# Substitutions in a nanobody against ribosomal protein uS17

The target is the bacterial small ribosomal subunit protein uS17.

Target sequence: MKEGQQHRREWYGNVVSNKMNKTVVVAVERSVIHPIYKKVLRRVTKLKAHDEGNVCKVGDRVQLSETRPISKDKHWRVVRVMVKGQPEK

Starting nanobody sequence: QWQLVESGGGLVQAGGSLRLSCTASGFTVEYLPMGWYRQTAGNEREWVAFIYTSGTAYYADSVKGRFTISRDNAKNTVYLQMNSLKPEDTAVYYCAADNTARGGRSWGQGTPVTVSS

No experiment stands behind the structures or binding outcomes described here; all are computed predictions.

## p.Tyr58Gln and p.Thr100Tyr

Applied together to the starting nanobody, p.Tyr58Gln and p.Thr100Tyr are predicted to be detrimental to binding. In CDR2, binder Tyr58 lies against target Val16, Ala27, Val44 and Lys46, while Thr100 in CDR3 only grazes target Tyr12 and Arg61. The variant cannot be placed reliably. Losing the ring at position 58 may be costly, but the two effects cannot be separated. The starting design remains the incumbent, the best so far.

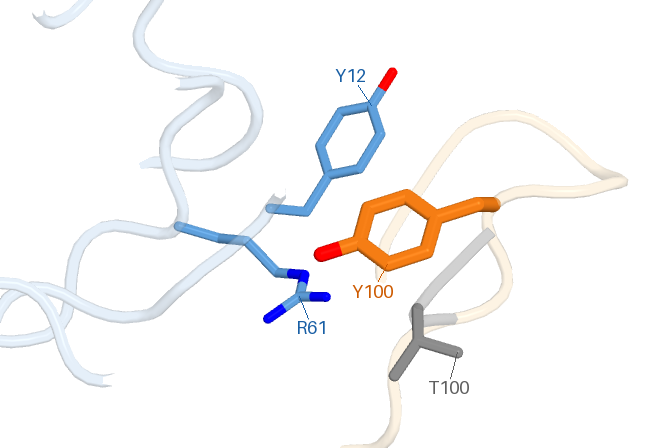
Close-up of p.Thr100Tyr laid onto the earlier design's pose, with the old side chain gray, the new one orange, and target Tyr12 and Arg61 blue. These views use one predicted model apiece and draw its polar contacts as dashes; the text counts only contacts that most of the models share.

## p.Phe50Leu and p.Arg105Ile

According to the prediction, the design with p.Phe50Leu and p.Arg105Ile binds worse than the incumbent. Phe50 in CDR2 rests on target Asn14 and Gly59; Arg105 in CDR3 hydrogen-bonds to the target's Gly59 backbone and contacts its Val83. No dependable pose emerges. The missing ring, the missing hydrogen-bond donor or both could be responsible, and neither substitution is kept.

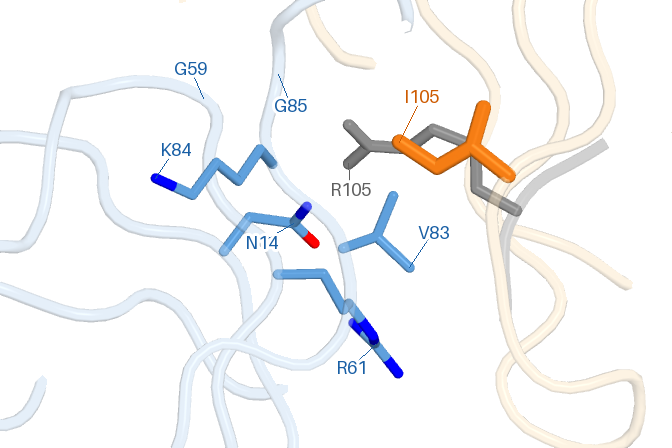
Close-up of p.Arg105Ile with target Gly59, Val83 and Lys84.

## p.Tyr58Phe

With p.Tyr58Phe, computed binding comes out stronger than for the incumbent. The ring keeps its contacts with target Val16, Ala27, Val44 and Lys46, and this largely nonpolar patch plausibly prefers it without a hydroxyl. Elsewhere, binder Tyr52 gains packing and a backbone hydrogen bond at target Asn14, and binder Ser54 gains a hydrogen bond to target Glu29, although binder Asp98 loses its salt bridge to target Arg61. This design becomes the incumbent.

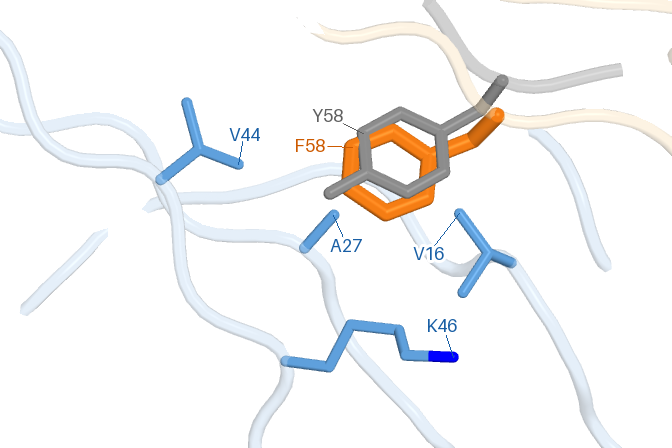
Close-up of p.Tyr58Phe with target Val16, Ala27, Val44 and Lys46.

## p.Phe58Trp

The p.Phe58Trp variant is expected to associate with the target far less readily than the incumbent. Its placement is too uncertain to assign contacts, but the larger indole probably fits poorly where phenylalanine meets target Val16, Ala27 and Val44. Binder Phe58 stays.

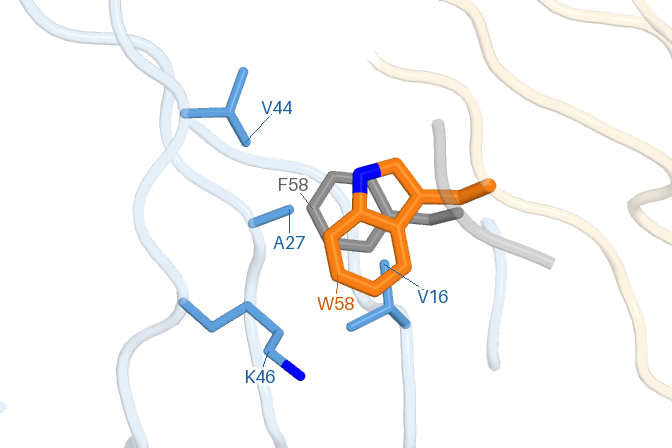
Close-up of p.Phe58Trp with target Val16, Ala27, Val44 and Lys46.

## p.Arg105Thr

Applied to the incumbent, p.Arg105Thr is predicted to impair binding. No reliable complex is obtained. Threonine can donate a hydrogen bond, but is probably too short to replace arginine against target Gly59 and Val83. The substitution is dropped.

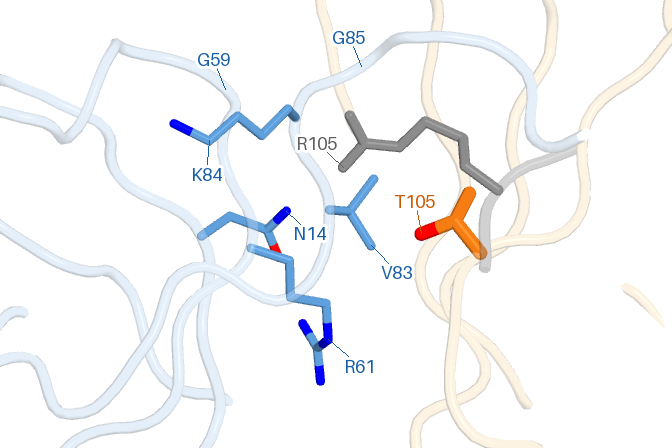
Close-up of p.Arg105Thr with target Gly59, Val83 and Lys84.

## p.Tyr52Trp

According to the prediction, the p.Tyr52Trp variant binds far worse than the incumbent. Tyr52 in CDR2 sits among target Asn14, Ala27, Glu29 and Val44, hydrogen-bonding to the backbone of the first two. Tryptophan may be too bulky for this site, though there is no trustworthy pose to confirm it. The incumbent stands.

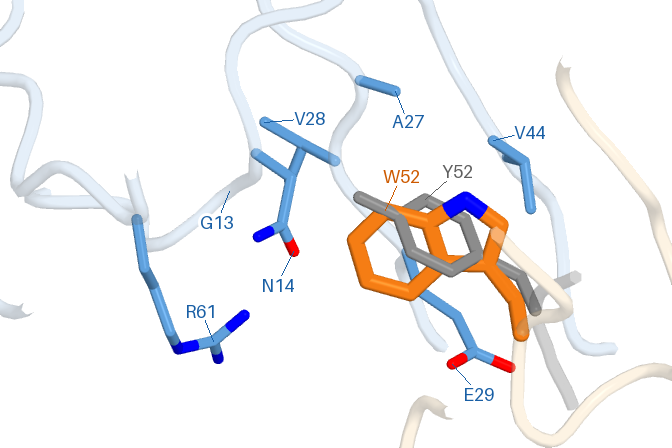
Close-up of p.Tyr52Trp with target Asn14, Ala27, Glu29 and Val44.

## p.Thr53Tyr

With p.Thr53Tyr, modelled binding comes out weaker than for the incumbent. The side chain of Thr53 in CDR2 hydrogen-bonds to target Glu29 and Arg42. Tyrosine still touches both and keeps the backbone bond to Glu29, but loses the side-chain bonds, presumably because its hydroxyl lies too far out. Threonine is retained.

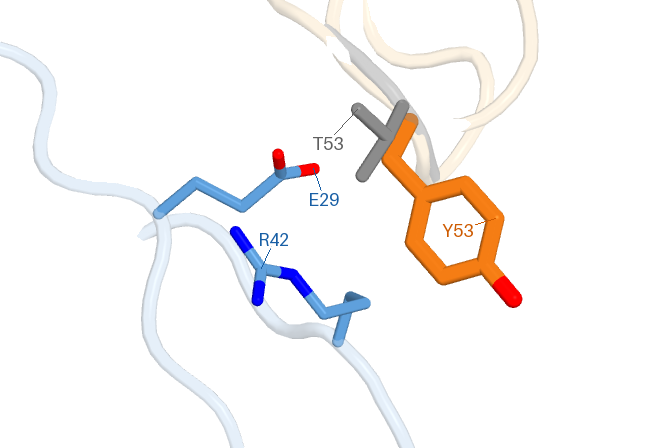
Close-up of p.Thr53Tyr with target Glu29 and Arg42.

## p.Phe58Ile

The p.Phe58Ile variant is predicted to associate less readily than the incumbent. Isoleucine only brushes target Val16 and Ala27 and no longer reaches Val44 or Lys46, while binder Tyr52 loses its hydrogen bonds to the target backbone. Hydrophobicity alone seems insufficient without the ring's reach and flat face. The substitution is discarded.

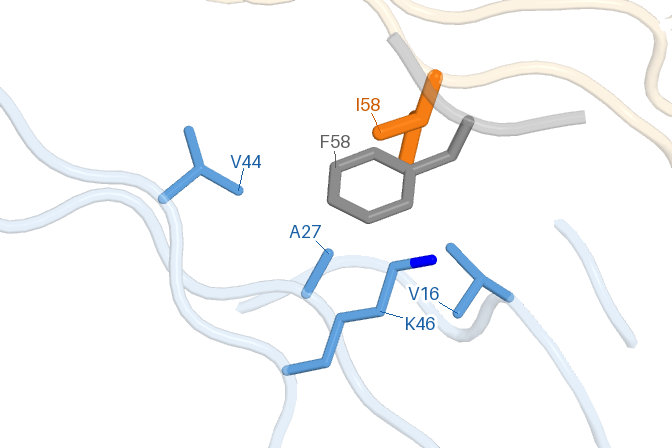
Close-up of p.Phe58Ile with target Val16, Ala27, Val44 and Lys46.

## p.Arg105Pro

In this binder, p.Arg105Pro is predicted to be highly detrimental to binding. The variant has no well-defined placement. Proline cannot donate arginine's hydrogen bond to target Gly59, and its constrained backbone may also distort CDR3. The incumbent is unchanged.

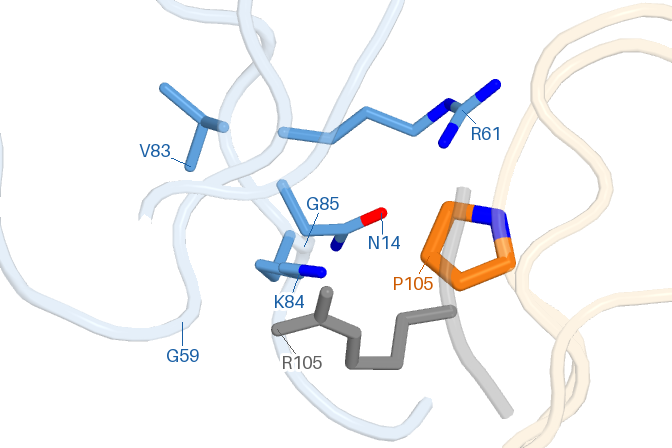
Close-up of p.Arg105Pro with target Gly59, Val83 and Lys84.

## p.Phe50Pro

According to the prediction, the p.Phe50Pro variant binds far worse than the incumbent. It lacks the ring that covers target Asn14 and Gly59, and its new contacts cannot be established. Proline may also disrupt the binder strand, so lost packing need not be the whole cause. Binder Phe50 stays.

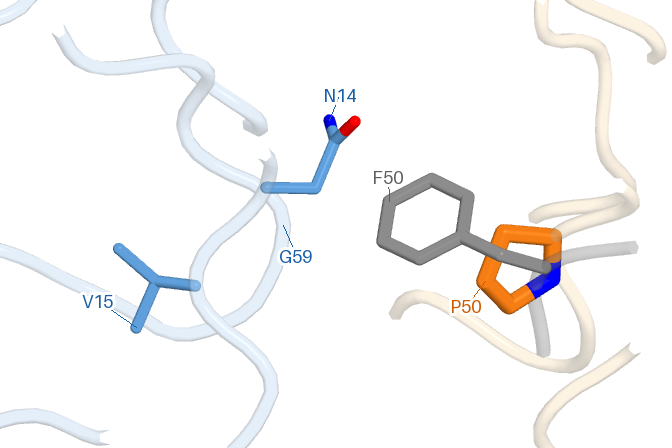
Close-up of p.Phe50Pro with target Asn14, Val15 and Gly59.

## p.Arg105Trp

With p.Arg105Trp, computed binding comes out weaker than for the incumbent. The pose is uncertain, but the result suggests that bulk does not replace arginine's flexible, positively charged side chain beside target Gly59 and Val83. The design is set aside.

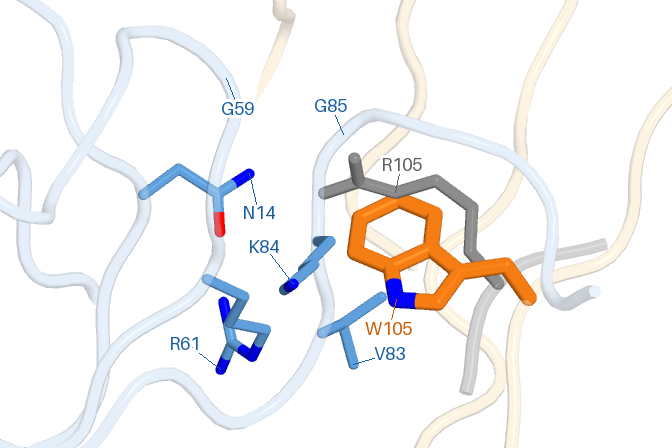
Close-up of p.Arg105Trp laid onto the earlier design's pose, with target Gly59, Val83 and Lys84.

## p.Pro33Ile

The p.Pro33Ile variant is expected to associate more readily than the incumbent. Pro33 in CDR1 makes no consistent target contact, whereas isoleucine lightly touches target Asn14 and Arg61. Binder Arg45 gains packing against target Gln86, and binder Tyr52 loses packing against target Asn14. These small shifts do not clearly explain the gain; releasing proline's backbone constraint may contribute. This design becomes the incumbent, with p.Tyr58Phe retained.

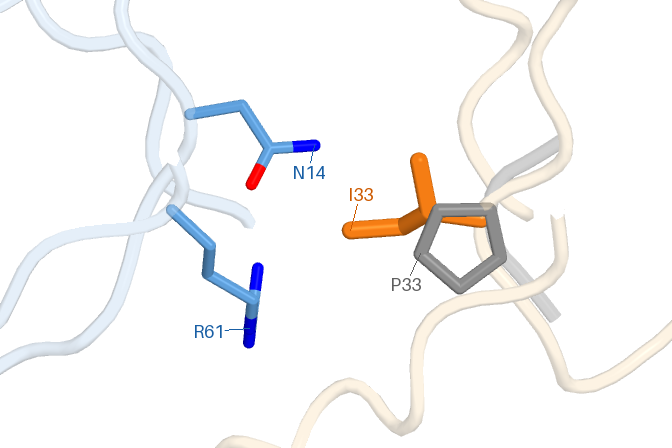
Close-up of p.Pro33Ile with target Asn14 and Arg61.

## p.Arg105Gln

Applied to the new incumbent, p.Arg105Gln is predicted to harm binding severely. No credible pose is found. Glutamine is a hydrogen-bond donor but is shorter than arginine and neutral, suggesting that reach or charge matters near target Gly59. Arginine is kept.

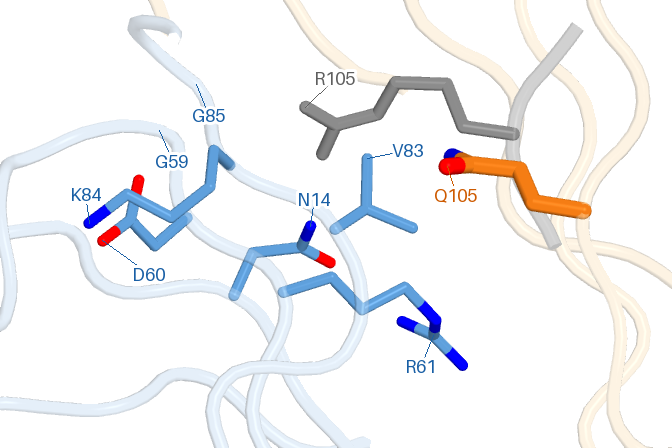
Close-up of p.Arg105Gln with target Gly59, Asp60 and Val83.

## p.Phe58Ser

According to the prediction, the p.Phe58Ser variant binds worse than the incumbent. Serine merely skims target Val16 and Lys46, and is probably too small and polar to cover the ring's patch. Binder Tyr52 also loses its bond to target Ala27 and its packing against Glu29, and binder Arg45 its packing against target Gln86. The incumbent holds.

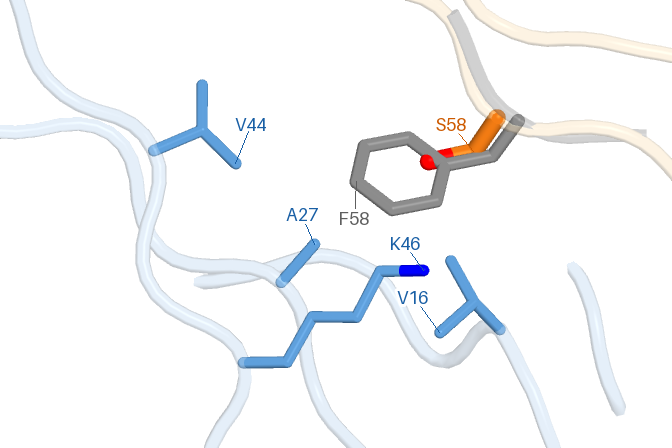
Close-up of p.Phe58Ser with target Val16, Ala27, Val44 and Lys46.

## p.Arg105Glu

With p.Arg105Glu, modelled binding comes out far weaker than for the incumbent. Glutamate lies against target Lys84, giving up the Gly59 bond and the Val83 contact. Binder framework residues Tyr37, Glu44 and Trp47 lose some packing, although binder Arg45 and Tyr52 gain hydrogen bonds. A carboxylate cannot donate to a backbone carbonyl, and nearby target Asp60 may repel it. The substitution is dropped.

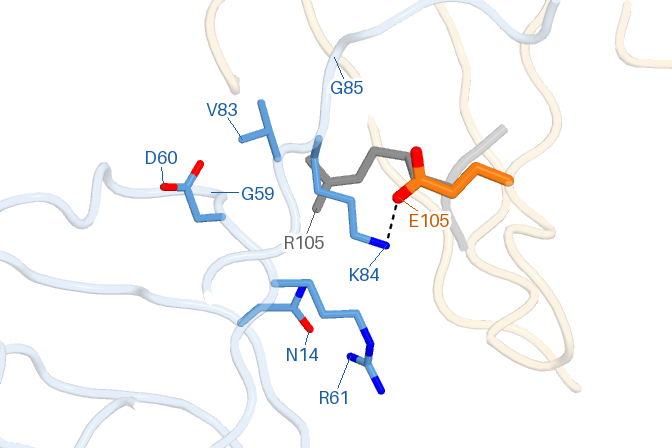
Close-up of p.Arg105Glu with target Gly59, Asp60, Val83 and Lys84.

## p.Tyr52Phe and p.Ser54Ala

The design with p.Tyr52Phe and p.Ser54Ala is predicted to associate more readily than the incumbent. Binder Phe52 gives up the hydrogen bond to target Ala27, keeps tyrosine's packing and adds contact with target Asn14. Binder Ala54 loses serine's side-chain bond to target Glu29 but retains the backbone bond and the contact with target Arg42. The two CDR2 hydroxyls may not repay the cost of shedding water, though neither substitution can be credited alone. Both are carried forward.

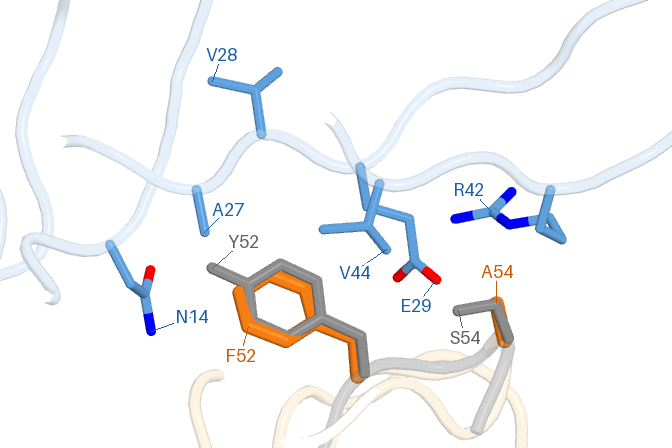
Close-up of p.Tyr52Phe and p.Ser54Ala with target Asn14, Ala27, Glu29, Arg42 and Val44.

## p.Phe50Ser and p.Ala54Tyr

Applied together, p.Phe50Ser and p.Ala54Tyr are predicted to be strongly detrimental to binding. Binder Ser50 scarcely reaches target Asn14 and loses Gly59. Binder Tyr54 still meets target Arg42 but loses the backbone bond to Glu29. Either loss could account for the decline, and neither substitution is kept.

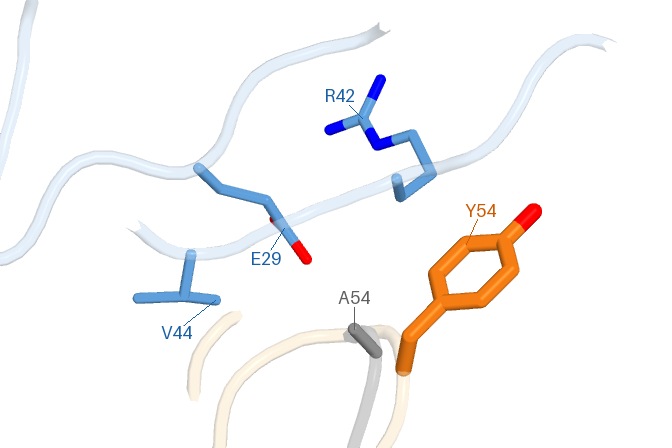
Close-up of p.Ala54Tyr with target Glu29, Arg42 and Val44.

## The resulting design and what uS17 favors

The best design overall carries p.Pro33Ile, p.Tyr52Phe, p.Ser54Ala and p.Tyr58Phe. It is predicted to bind far better than the starting nanobody, and its interface is modelled with moderate confidence.

Final nanobody sequence: QWQLVESGGGLVQAGGSLRLSCTASGFTVEYLIMGWYRQTAGNEREWVAFIFTAGTAFYADSVKGRFTISRDNAKNTVYLQMNSLKPEDTAVYYCAADNTARGGRSWGQGTPVTVSS

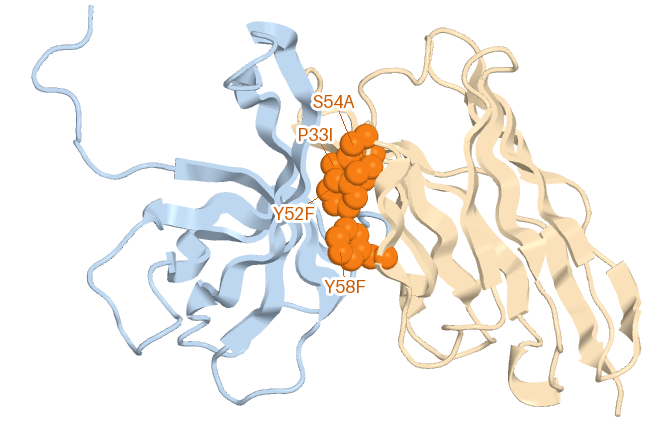
The whole final complex, with the target pale blue, the binder pale orange and the side chains that differ from the start as orange spheres.

The predictions favor medium-sized aromatic rings against the target's strands. Binder position 58 does best with phenylalanine over target Val16, Ala27, Val44 and Lys46, and binder Phe50 is best left on target Asn14 and Gly59. Binder Phe52 and Ala54 are favored as a pair, flanking Thr53, whose short side chain hydrogen-bonds to target Glu29 and Arg42. At binder position 33, isoleucine is preferred to proline.

Binder Arg105, which in the final model bonds to the backbone of target Gly59 and Lys84, outperforms every replacement tried. Binder Tyr37, Trp47 and Trp107 add packing, and binder Glu44 and Asp61 form salt bridges with target Lys57 and Lys19, respectively, although no design tests these positions.

In the binder, the predictions argue against tryptophan at 52 or 58, smaller nonaromatic residues at 58, proline at 50, tyrosine at 53, and giving up the long, positively charged donor at 105.